# Side-chain substitutions in a nanobody designed against OARD1

The target is the ADP-ribose glycohydrolase OARD1.

Target sequence: MSGLTYREINGDLFKCQRDYSMCHCVAADLRMGRGIAVKFRNKFGQLLNLQRQNVQPGGVAVLQDQQRFIYYLITKKSSWGKPTYELLQSSLIAMRKHMISHQVPKLAMPRIGCGLDGLNWPKVKEIICQVFQADSVELVVYNYVAMK

Starting nanobody, numbered sequentially along the chain: QVQLVESGGALVQPGGSLRLSCAASGFTFRILIMRWYRQAPGKEREWVAAILTLIGSTTYEDSVKGRFTISRDDARNTVYLQMNSLKPEDTAVYYCAAITPNTINPSPDNPLGAHWGQGTQVTVSS

Backbone model:
């Protein structure tokens, strides 16, 4: 029996309740110049902090936003590249480790790895649920396109 | 206890083929990613290929694309690396690695806390 609570909703990710940590995918170069990453860069800043963490593809960089965390899944080397399912799954494993260690109960995310990154959402969803299947956490996926 | 056992390493001529196996046993957590690495004498260990156990997706290092194929046999709990068109620069000890939900650093570059086999030697020489 899984402890994971998973749901998808229509809405603006950036209006999620403040007891939700957040995540999104970025390249190791941390340019965050396109897509939803622009909003994360503009809202949370702290580029020097992220750079100093020196996270390689397959890992996660973390900012603390008051009492929650903002996770930057490093899924590719360059902004001009594409992620792989392997790097995405590796980054999710790294994020899970941080969440468990810090007792993070709630996470909000977009459809990570999709859109401009080109991964197939049904496959990404399977990976997310597999990584977190035994954890007592709530994951909420925000459908940005469907908010209209 | 968790064990990964590589086999199939051999001496082959340039242009030849070889199939490596990695048999997994004794694990208590689901293996999420299986990877092959190699280490040539005097060089750092480098990532070669990966397969995701759930969706079967594969990825390859650029120098082996089109020549190497990673695959998995769920019934035998075994991962394979089919190596074709072998070159002298493919000479190395080949290791398999398993990534689980508890792997400390799952990044391909330095997977801290991954489970490793003992390696199998591949030598490509005339």
């Amino acid at each position: 029996m899984s402890g994971l609570t998973y749901r998808e909703i229509n809405g603006d990710l950036f209006k999620c309740q403040r007891d939700y940590s957040m995540c999104h995918c970025v390249a190791a170069d941390l340019r965050m110049g396109r897509g939803i990453a622009v909003k994360f860069r503009n809202k949370f800043g702290q580029l020097l902090n992220l750079q100093r963490q020196n996270v390689q593809p397959g890992g996660v960089a973390v900012l603390q936003d008051q009492q929650r965390f903002i996770y930057y899944l490093i899924t590719k080397k360059s902004s001009w590249g594409k992620p792989t399912y392997e790097l995405l799954q590796s980054s999710l494993i790294a994020m899970r480790k941080h969440m468990i260690s810090h007792q993070v109960p709630k996470l909000a995310m977009p459809r990570i790895g999709c859109g401009l990154d080109g991964l197939n959402w049904p496959k990404v969803k399977e990976i997310i649920c597999q990584v977190f299947q035994a954890d007592s956490v709530e994951l909420v996926v925000y459908n940005y396109v469907a908010m209209k | 206890q968790v064990q990964l056992v590589e086999s199939g390493g051999a001496l082959v001529q340039p242009g030849g083929s070889l199939r490596l196996s990695c048999a997994a046993s004794g694990f208590t957590f689901r293996i999420l990613i299986m990877r092959w690495y190699r280490q040539a004498p005097g060089k750092e260990r480098e990532w070669v290929a990966a397969i995701l156990t759930l969706i079967g997706s594969t990825t390859y290092e650029d120098s082996v694309k089109g020549r190497f194929t990673i695959s998995r046999d769920d019934a035998r709990n075994t991962v394979y690396l089919q190596m074709n068109s072998l070159k002298p620069e493919d000479t190395a000890v080949y290791y398999c690695a398993a990534i689980t939900p508890n792997t400390i650093n799952p990044s391909p570059d330095n997977p801290l806390g991954a489970h490793w086999g003992q390696g199998t030697q591949v030598t490509v020489s005339s």

All structures and effects on binding here are computed predictions, not measurements.

## 1. Ile33 to Ser and Asn102 to Asp

In the binder, Ile33 of CDR1 rests against target Glu86 and Gln89, while Asn102 of CDR3 just reaches target Arg96. The double mutant's predicted engagement with the target intensifies, and it becomes the working design.

Asp102 forms a salt bridge with Arg96, Ser33 only grazes Glu86 and Gln89, and binder Leu32 gains a backbone hydrogen bond to Gln89. Either the charge pairing or the removal of a hydrocarbon from polar surroundings could account for the gain.

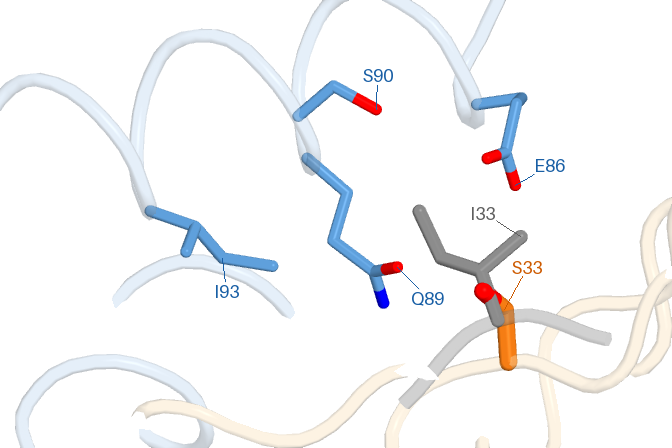
Ile33 to Ser, with the old side chain gray, the new one orange, and target Glu86, Gln89, Ser90 and Ile93 blue. The close-ups each come from a single predicted structure, whose polar contacts are dashed; the discussion ignores those that don't recur across predictions.

## 2. Pro106 to Leu

Binder Pro106, in CDR3, lies against Ser90 and Ile93 on a target helix, and its backbone hydrogen-bonds to Ser90. With leucine here, the computed verdict is much worse binding, so proline stays.

The mutant cannot be placed reliably on the target. Proline's compact ring probably holds the loop in a shape that fits the helix.

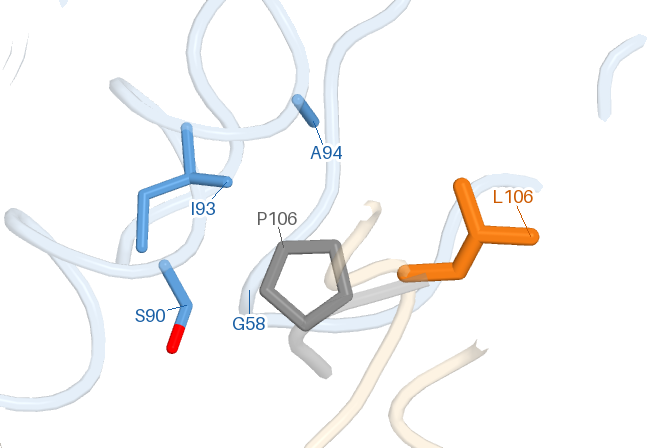
Pro106 to Leu, overlaid on the earlier design's pose, with target Gly58, Ser90, Ile93 and Ala94.

## 3. Leu54 to Val

Binder Leu54, in CDR2, contacts Glu126 and Gln130 on another target helix. With valine in place, the target is predicted to be engaged better than by the working design, and the substitution is kept.

Val54 retains both contacts and adds target Ile127, while binder Thr53 gains a hydrogen bond to Gln130. The shorter side chain may let the loop settle closer.

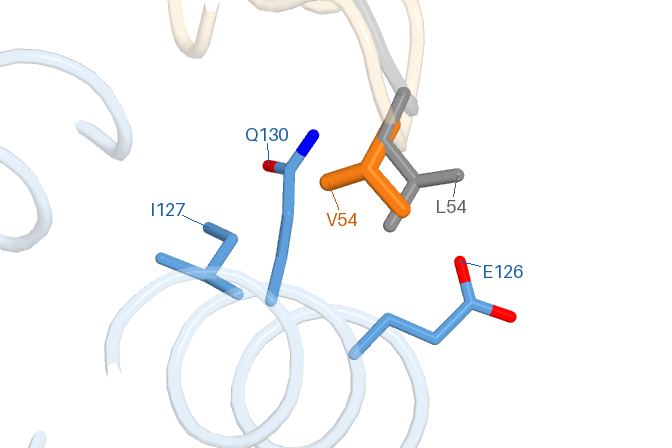
Leu54 to Val beside target Glu126, Ile127 and Gln130.

## 4. Ser33 to Tyr, Val54 to Thr and Ile55 to Trp

Binder Ser33 grazes target Glu86 and Gln89, Val54 meets target Glu126, Ile127 and Gln130, and Ile55 lies among target Tyr85, Lys123, Glu126 and Ile127. This mutant's modelled engagement fades sharply, and it is set aside.

No dependable arrangement of the complex emerges. The aromatic rings may be too bulky, and threonine brings a hydroxyl to a packing site, but these effects cannot be separated.

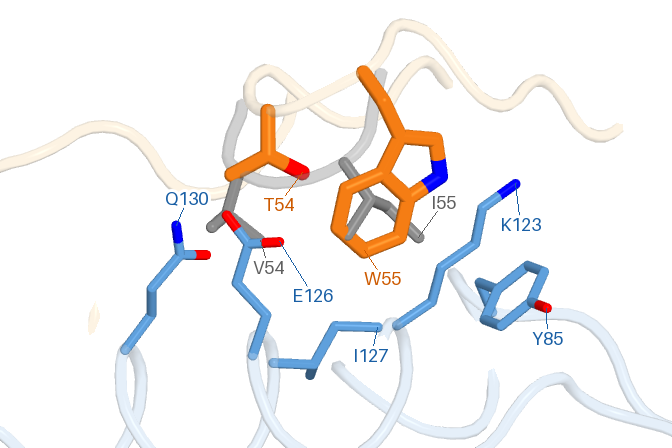
Ile55 to Trp and Val54 to Thr, with target Tyr85, Lys123, Glu126, Ile127 and Gln130.

## 5. Ser33 to Asn, Arg35 to Lys and Pro108 to Gln

Near the lightly engaged Ser33, binder Arg35 forms a salt bridge with target Glu86 and a hydrogen bond to target Ser90. In CDR3, Pro108 rests on target Leu87. The computed verdict on the three substitutions is much weaker binding, and none is kept.

Lys35 preserves the salt bridge but not the hydrogen bond, Gln108 finds no stable partner, and Asn33 remains marginal. CDR2 loses contacts while CDR1 gains others, suggesting a shifted binder. Lysine may be unable to serve two partners as arginine's broad guanidinium does, though the other substitutions could matter as much.

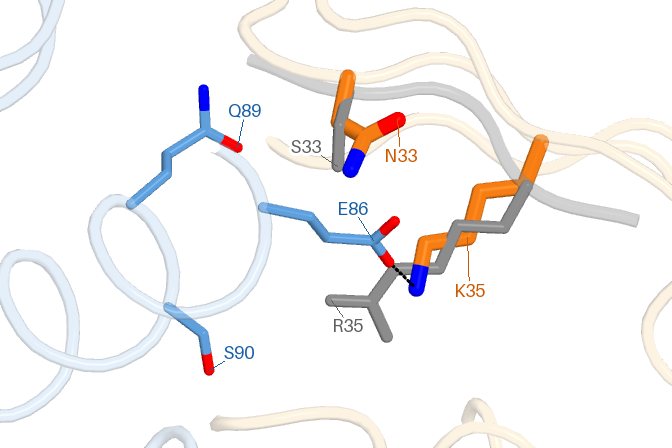
Arg35 to Lys and Ser33 to Asn, with target Glu86, Gln89 and Ser90.

## 6. Leu52 to Met, Pro101 to Asp and Pro106 to Tyr

Binder Leu52, in CDR2, sits among target Tyr85, Glu86, Gln89 and Ile127. Binder Pro101 and Pro106 make backbone hydrogen bonds to target Arg96 and Ser90, respectively. With all three replaced, the target is expected to be engaged far less well than by the working design, which stands.

Met52 keeps leucine's neighbours and Tyr106 still lies against the helix, but both backbone bonds disappear, and Asp101 merely brushes target Lys97. A distorted CDR3 is plausible, given the earlier result at position 106.

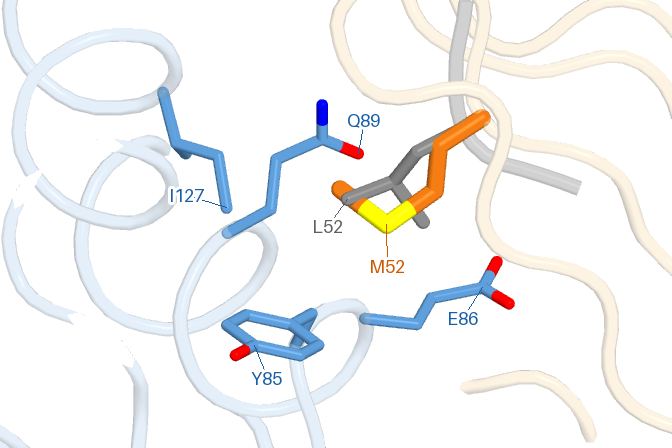
Leu52 to Met among target Tyr85, Glu86, Gln89 and Ile127.

## 7. Leu52 to Gln and Pro101 to Gln

Binder Leu52 spans both target helices, and Pro101 leans on target Arg96. With glutamine at both positions, predicted engagement remains about steady, and the working design is unchanged.

Gln52 trades packing against target Tyr85 and Glu86 for a hydrogen bond to target Gln89. Gln101 preserves the packing and backbone bond with Arg96, so neither requires proline. New polar contacts, including binder Ser33 with Glu86, may offset the lost packing.

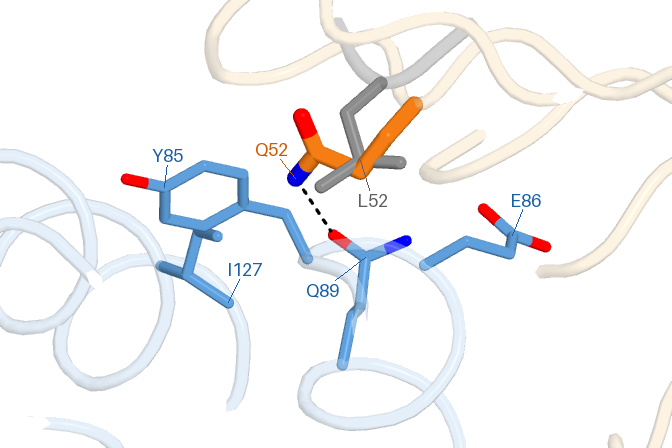
Leu52 to Gln among target Tyr85, Glu86, Gln89 and Ile127.

## 8. Leu32 to Ile, Ser33 to Gln and Thr100 to Leu

Binder Leu32 lies against target Ile93 and Gln130, Ser33 skims target Glu86 and Gln89, and Thr100 of CDR3 just reaches Ile93. The computed verdict is worse binding, and the mutant is dropped.

Ile32 keeps leucine's contacts, Gln33 hydrogen-bonds to Gln89, and Leu100 stays peripheral. However, binder Ala50 leaves Glu86 and binder Asp102 loses its salt bridge. The new shapes may gain a local bond at the expense of the wider fit.

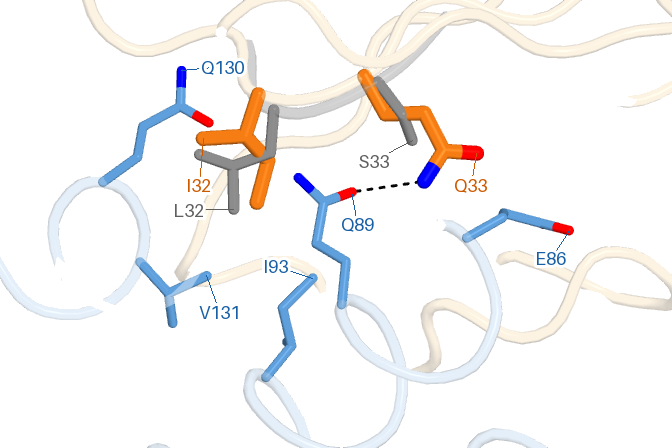
Leu32 to Ile and Ser33 to Gln, with target Glu86, Gln89, Ile93, Gln130 and Val131.

## 9. Ser33 to Tyr, Thr53 to Val and Pro106 to Leu

Binder Ser33 sits lightly against target Glu86 and Gln89, Thr53 hydrogen-bonds to target Gln130, and Pro106 meets target Ser90 and Ile93. With these substitutions in place, modelled engagement is far poorer than for the working design, which is retained.

The binder's position becomes uncertain. Leu106 alone already causes a large predicted loss and could be sufficient here, so little can be inferred about the other two.

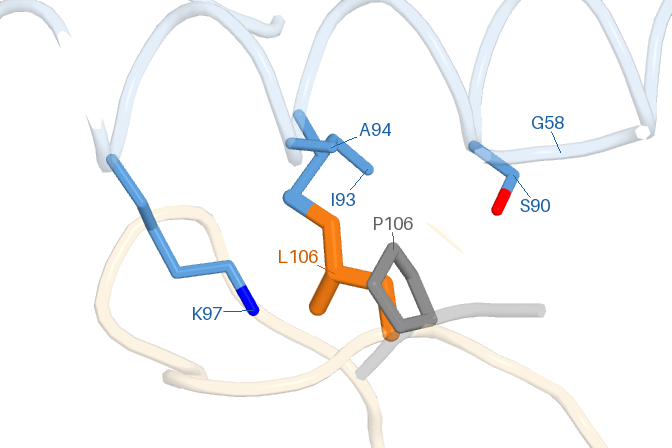
Pro106 to Leu beside target Gly58, Ser90, Ile93, Ala94 and Lys97.

## 10. Ile55 to Gln and Asp102 to Glu

Binder Ile55 contacts target Tyr85, Lys123, Glu126 and Ile127, while Asp102 pairs with target Arg96. The mutant's predicted engagement fades, and neither substitution is carried forward.

Glu102 forms salt bridges with both Arg96 and target Lys97, but Gln55 retains only Lys123. Lost hydrophobic packing probably outweighs the extra ion pair, since surface charges are already well solvated by water.

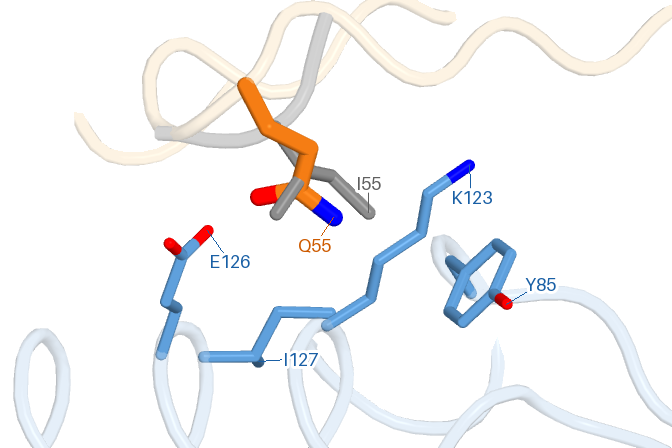
Ile55 to Gln among target Tyr85, Lys123, Glu126 and Ile127.

## 11. Ile31 to Thr and Leu32 to Gly

In CDR1, Ile31 scarcely reaches target Gln130, whereas Leu32 rests on both Gln130 and target Ile93. The computed verdict is weaker binding, and the working design stands.

Thr31 remains marginal. Gly32 keeps the backbone bond to target Gln89 but has no side chain to cover Ile93 and Gln130. That loss, perhaps with added flexibility, is the likelier cause.

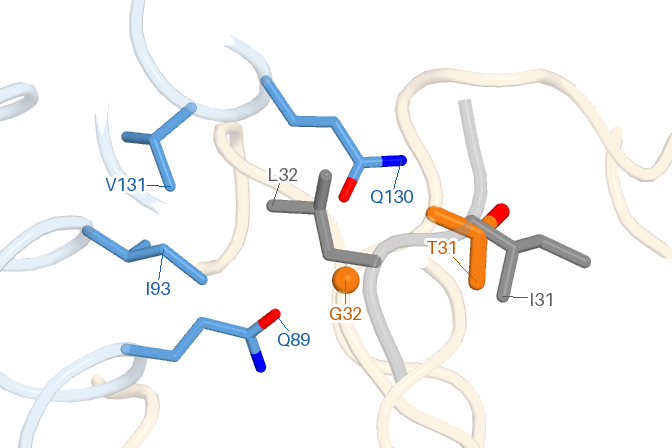
Leu32 to Gly and Ile31 to Thr, with target Gln89, Ile93, Gln130 and Val131.

## 12. Ser107 to Gly

Binder Ser107, between two CDR3 prolines, only brushes target Pro57 and Ser90. With glycine in place, the target is predicted to be engaged better, and this mutant becomes the working design.

Gly107 also makes only faint contact, now including target Gly58. Binder Leu32 gains target Val131, while Thr53 loses its bond to target Gln130 and Val54 leaves target Ile127. These contacts do not explain the gain, though glycine may ease a tight turn.

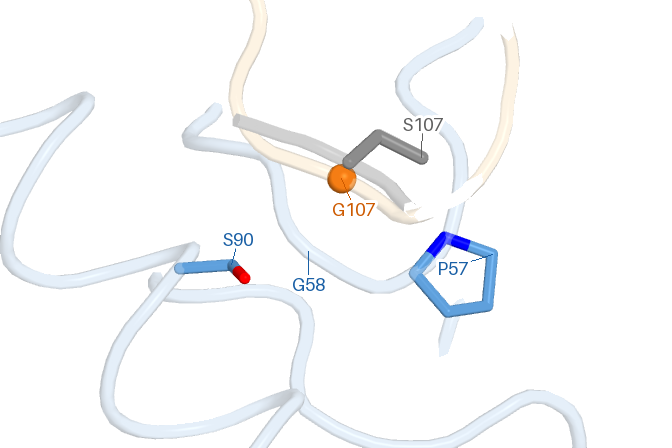
Ser107 to Gly beside target Pro57, Gly58 and Ser90.

## 13. Ser57 to Phe

Binder Ser57, in CDR2, lies against target Tyr85. The phenylalanine mutant's modelled engagement fades, so serine stays.

Phe57 still meets Tyr85, but despite gains elsewhere, binder Ala50 and Thr59 part from target Glu86 and Thr84, respectively. The large ring may prop this edge of the interface open.

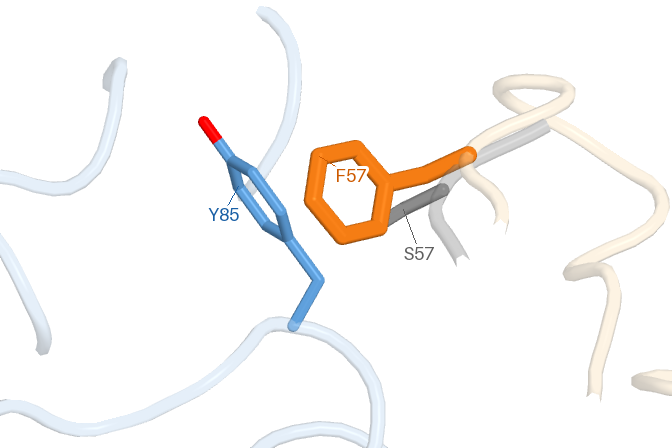
Ser57 to Phe beside target Tyr85.

## 14. Phe29 to Leu

Binder Phe29, in CDR1, has no lasting contact with the target. The computed verdict on leucine is essentially steady binding, and it is not adopted.

Leu29 likewise has no partner, and only a few contacts shift elsewhere, as expected of a conservative change outside the interface.

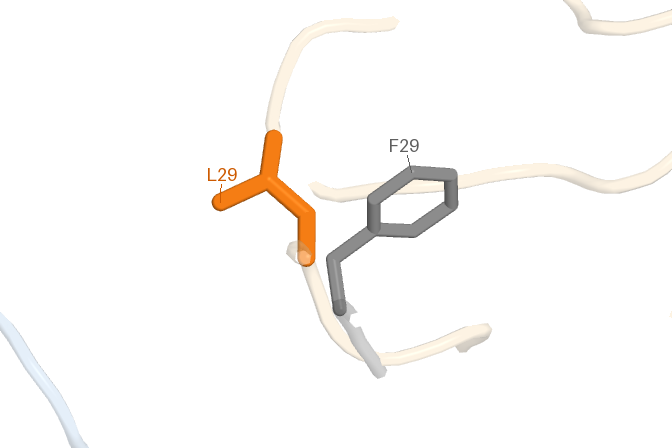
Phe29 to Leu, with no target residue near enough to be drawn.

## 15. Thr53 to Val

Binder Thr53 has no stable target partner in the current working design. With valine in place, the target is predicted to be engaged about as well as before, and threonine remains.

Val53 also stays out of contact. The two side chains are similar in shape, and the hydroxyl appears dispensable in this setting.

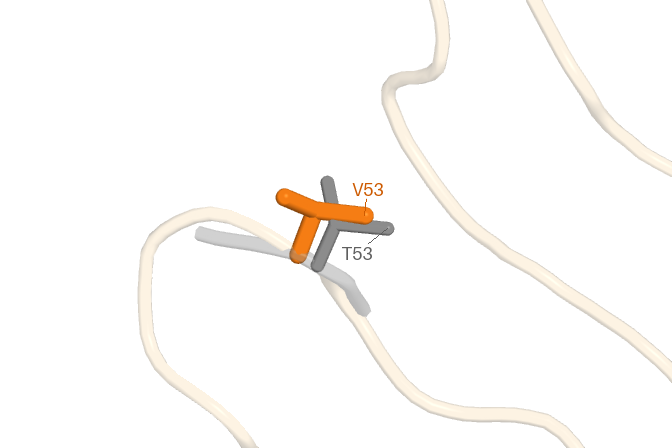
Thr53 to Val, with no target residue near enough to be drawn.

## 16. Val54 to Ala, Pro101 to Asn and Leu112 to Arg

Binder Val54 meets target Glu126 and Gln130, Pro101 rests on target Arg96 with a backbone bond, and Leu112 of CDR3 has no persistent contact. The mutant's predicted engagement intensifies, and all three substitutions are kept.

Ala54 lies against target Ile127 and Gln130, and binder Thr53 regains its bond to Gln130. Asn101 still leans on Arg96, bonds through its backbone to target Lys97, and hydrogen-bonds to the backbone of target Val131. Arg112 finds no partner, and binder Asp102 loses its salt bridge. The new amide and a closer CDR2 may both help, but no substitution is tested alone.

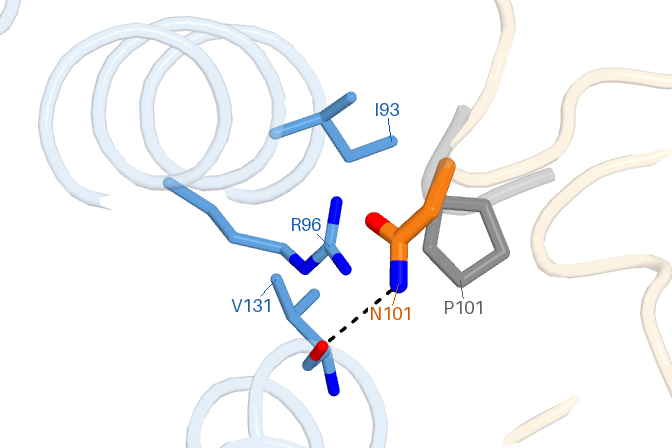
Pro101 to Asn beside target Ile93, Arg96 and Val131.

## The final design and what the target favors

Mutant 16 is the best design overall and is predicted to bind far better than the starting nanobody, with a confidently modelled interface. Its new residues are Ser33, Ala54, Asn101, Asp102, Gly107 and Arg112.

Final sequence: QVQLVESGGALVQPGGSLRLSCAASGFTFRILSMRWYRQAPGKEREWVAAILTAIGSTTYEDSVKGRFTISRDDARNTVYLQMNSLKPEDTAVYYCAAITNDTINPGPDNPRGAHWGQGTQVTVSS

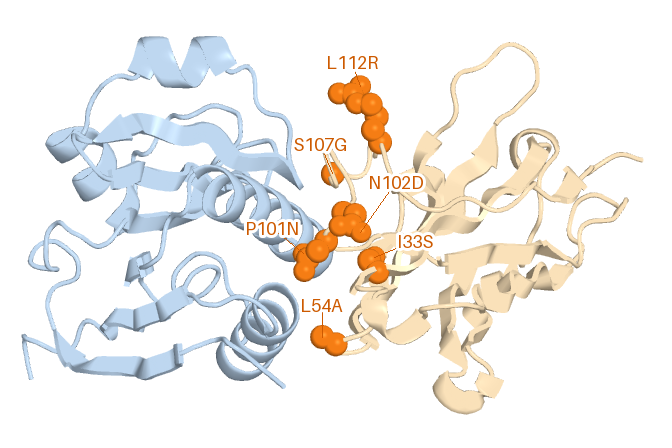
The final complex, with the target pale blue, the binder pale orange, and side chains that differ from the start as orange spheres.

The predictions favor a binder that lies close against the target helices bearing Tyr85 to Lys97 and Lys123 to Val131. Aliphatic side chains at binder positions 32 and 55 supply packing, as does Leu52, although glutamine is tolerated there in one combination. Binder Arg35 links target Glu86 and Ser90, while Pro106 and Pro108 seat CDR3, preferably with glycine between them. Small residues are favored at binder positions 33, 54 and 57. Near target Arg96, the favored designs offer polar partners, an amide at 101 or an acid at 102, though the salt bridge itself is not essential.

The predictions argue most clearly against leucine at binder position 106, and also against phenylalanine at 57. On the weaker evidence of combined substitutions, they disfavor enlarging Ser33, exchanging Arg35 for lysine, removing the Leu32 side chain, and making Ile55 polar or bulky. An added hydrogen bond or salt bridge does not appear to repay a poorer overall fit.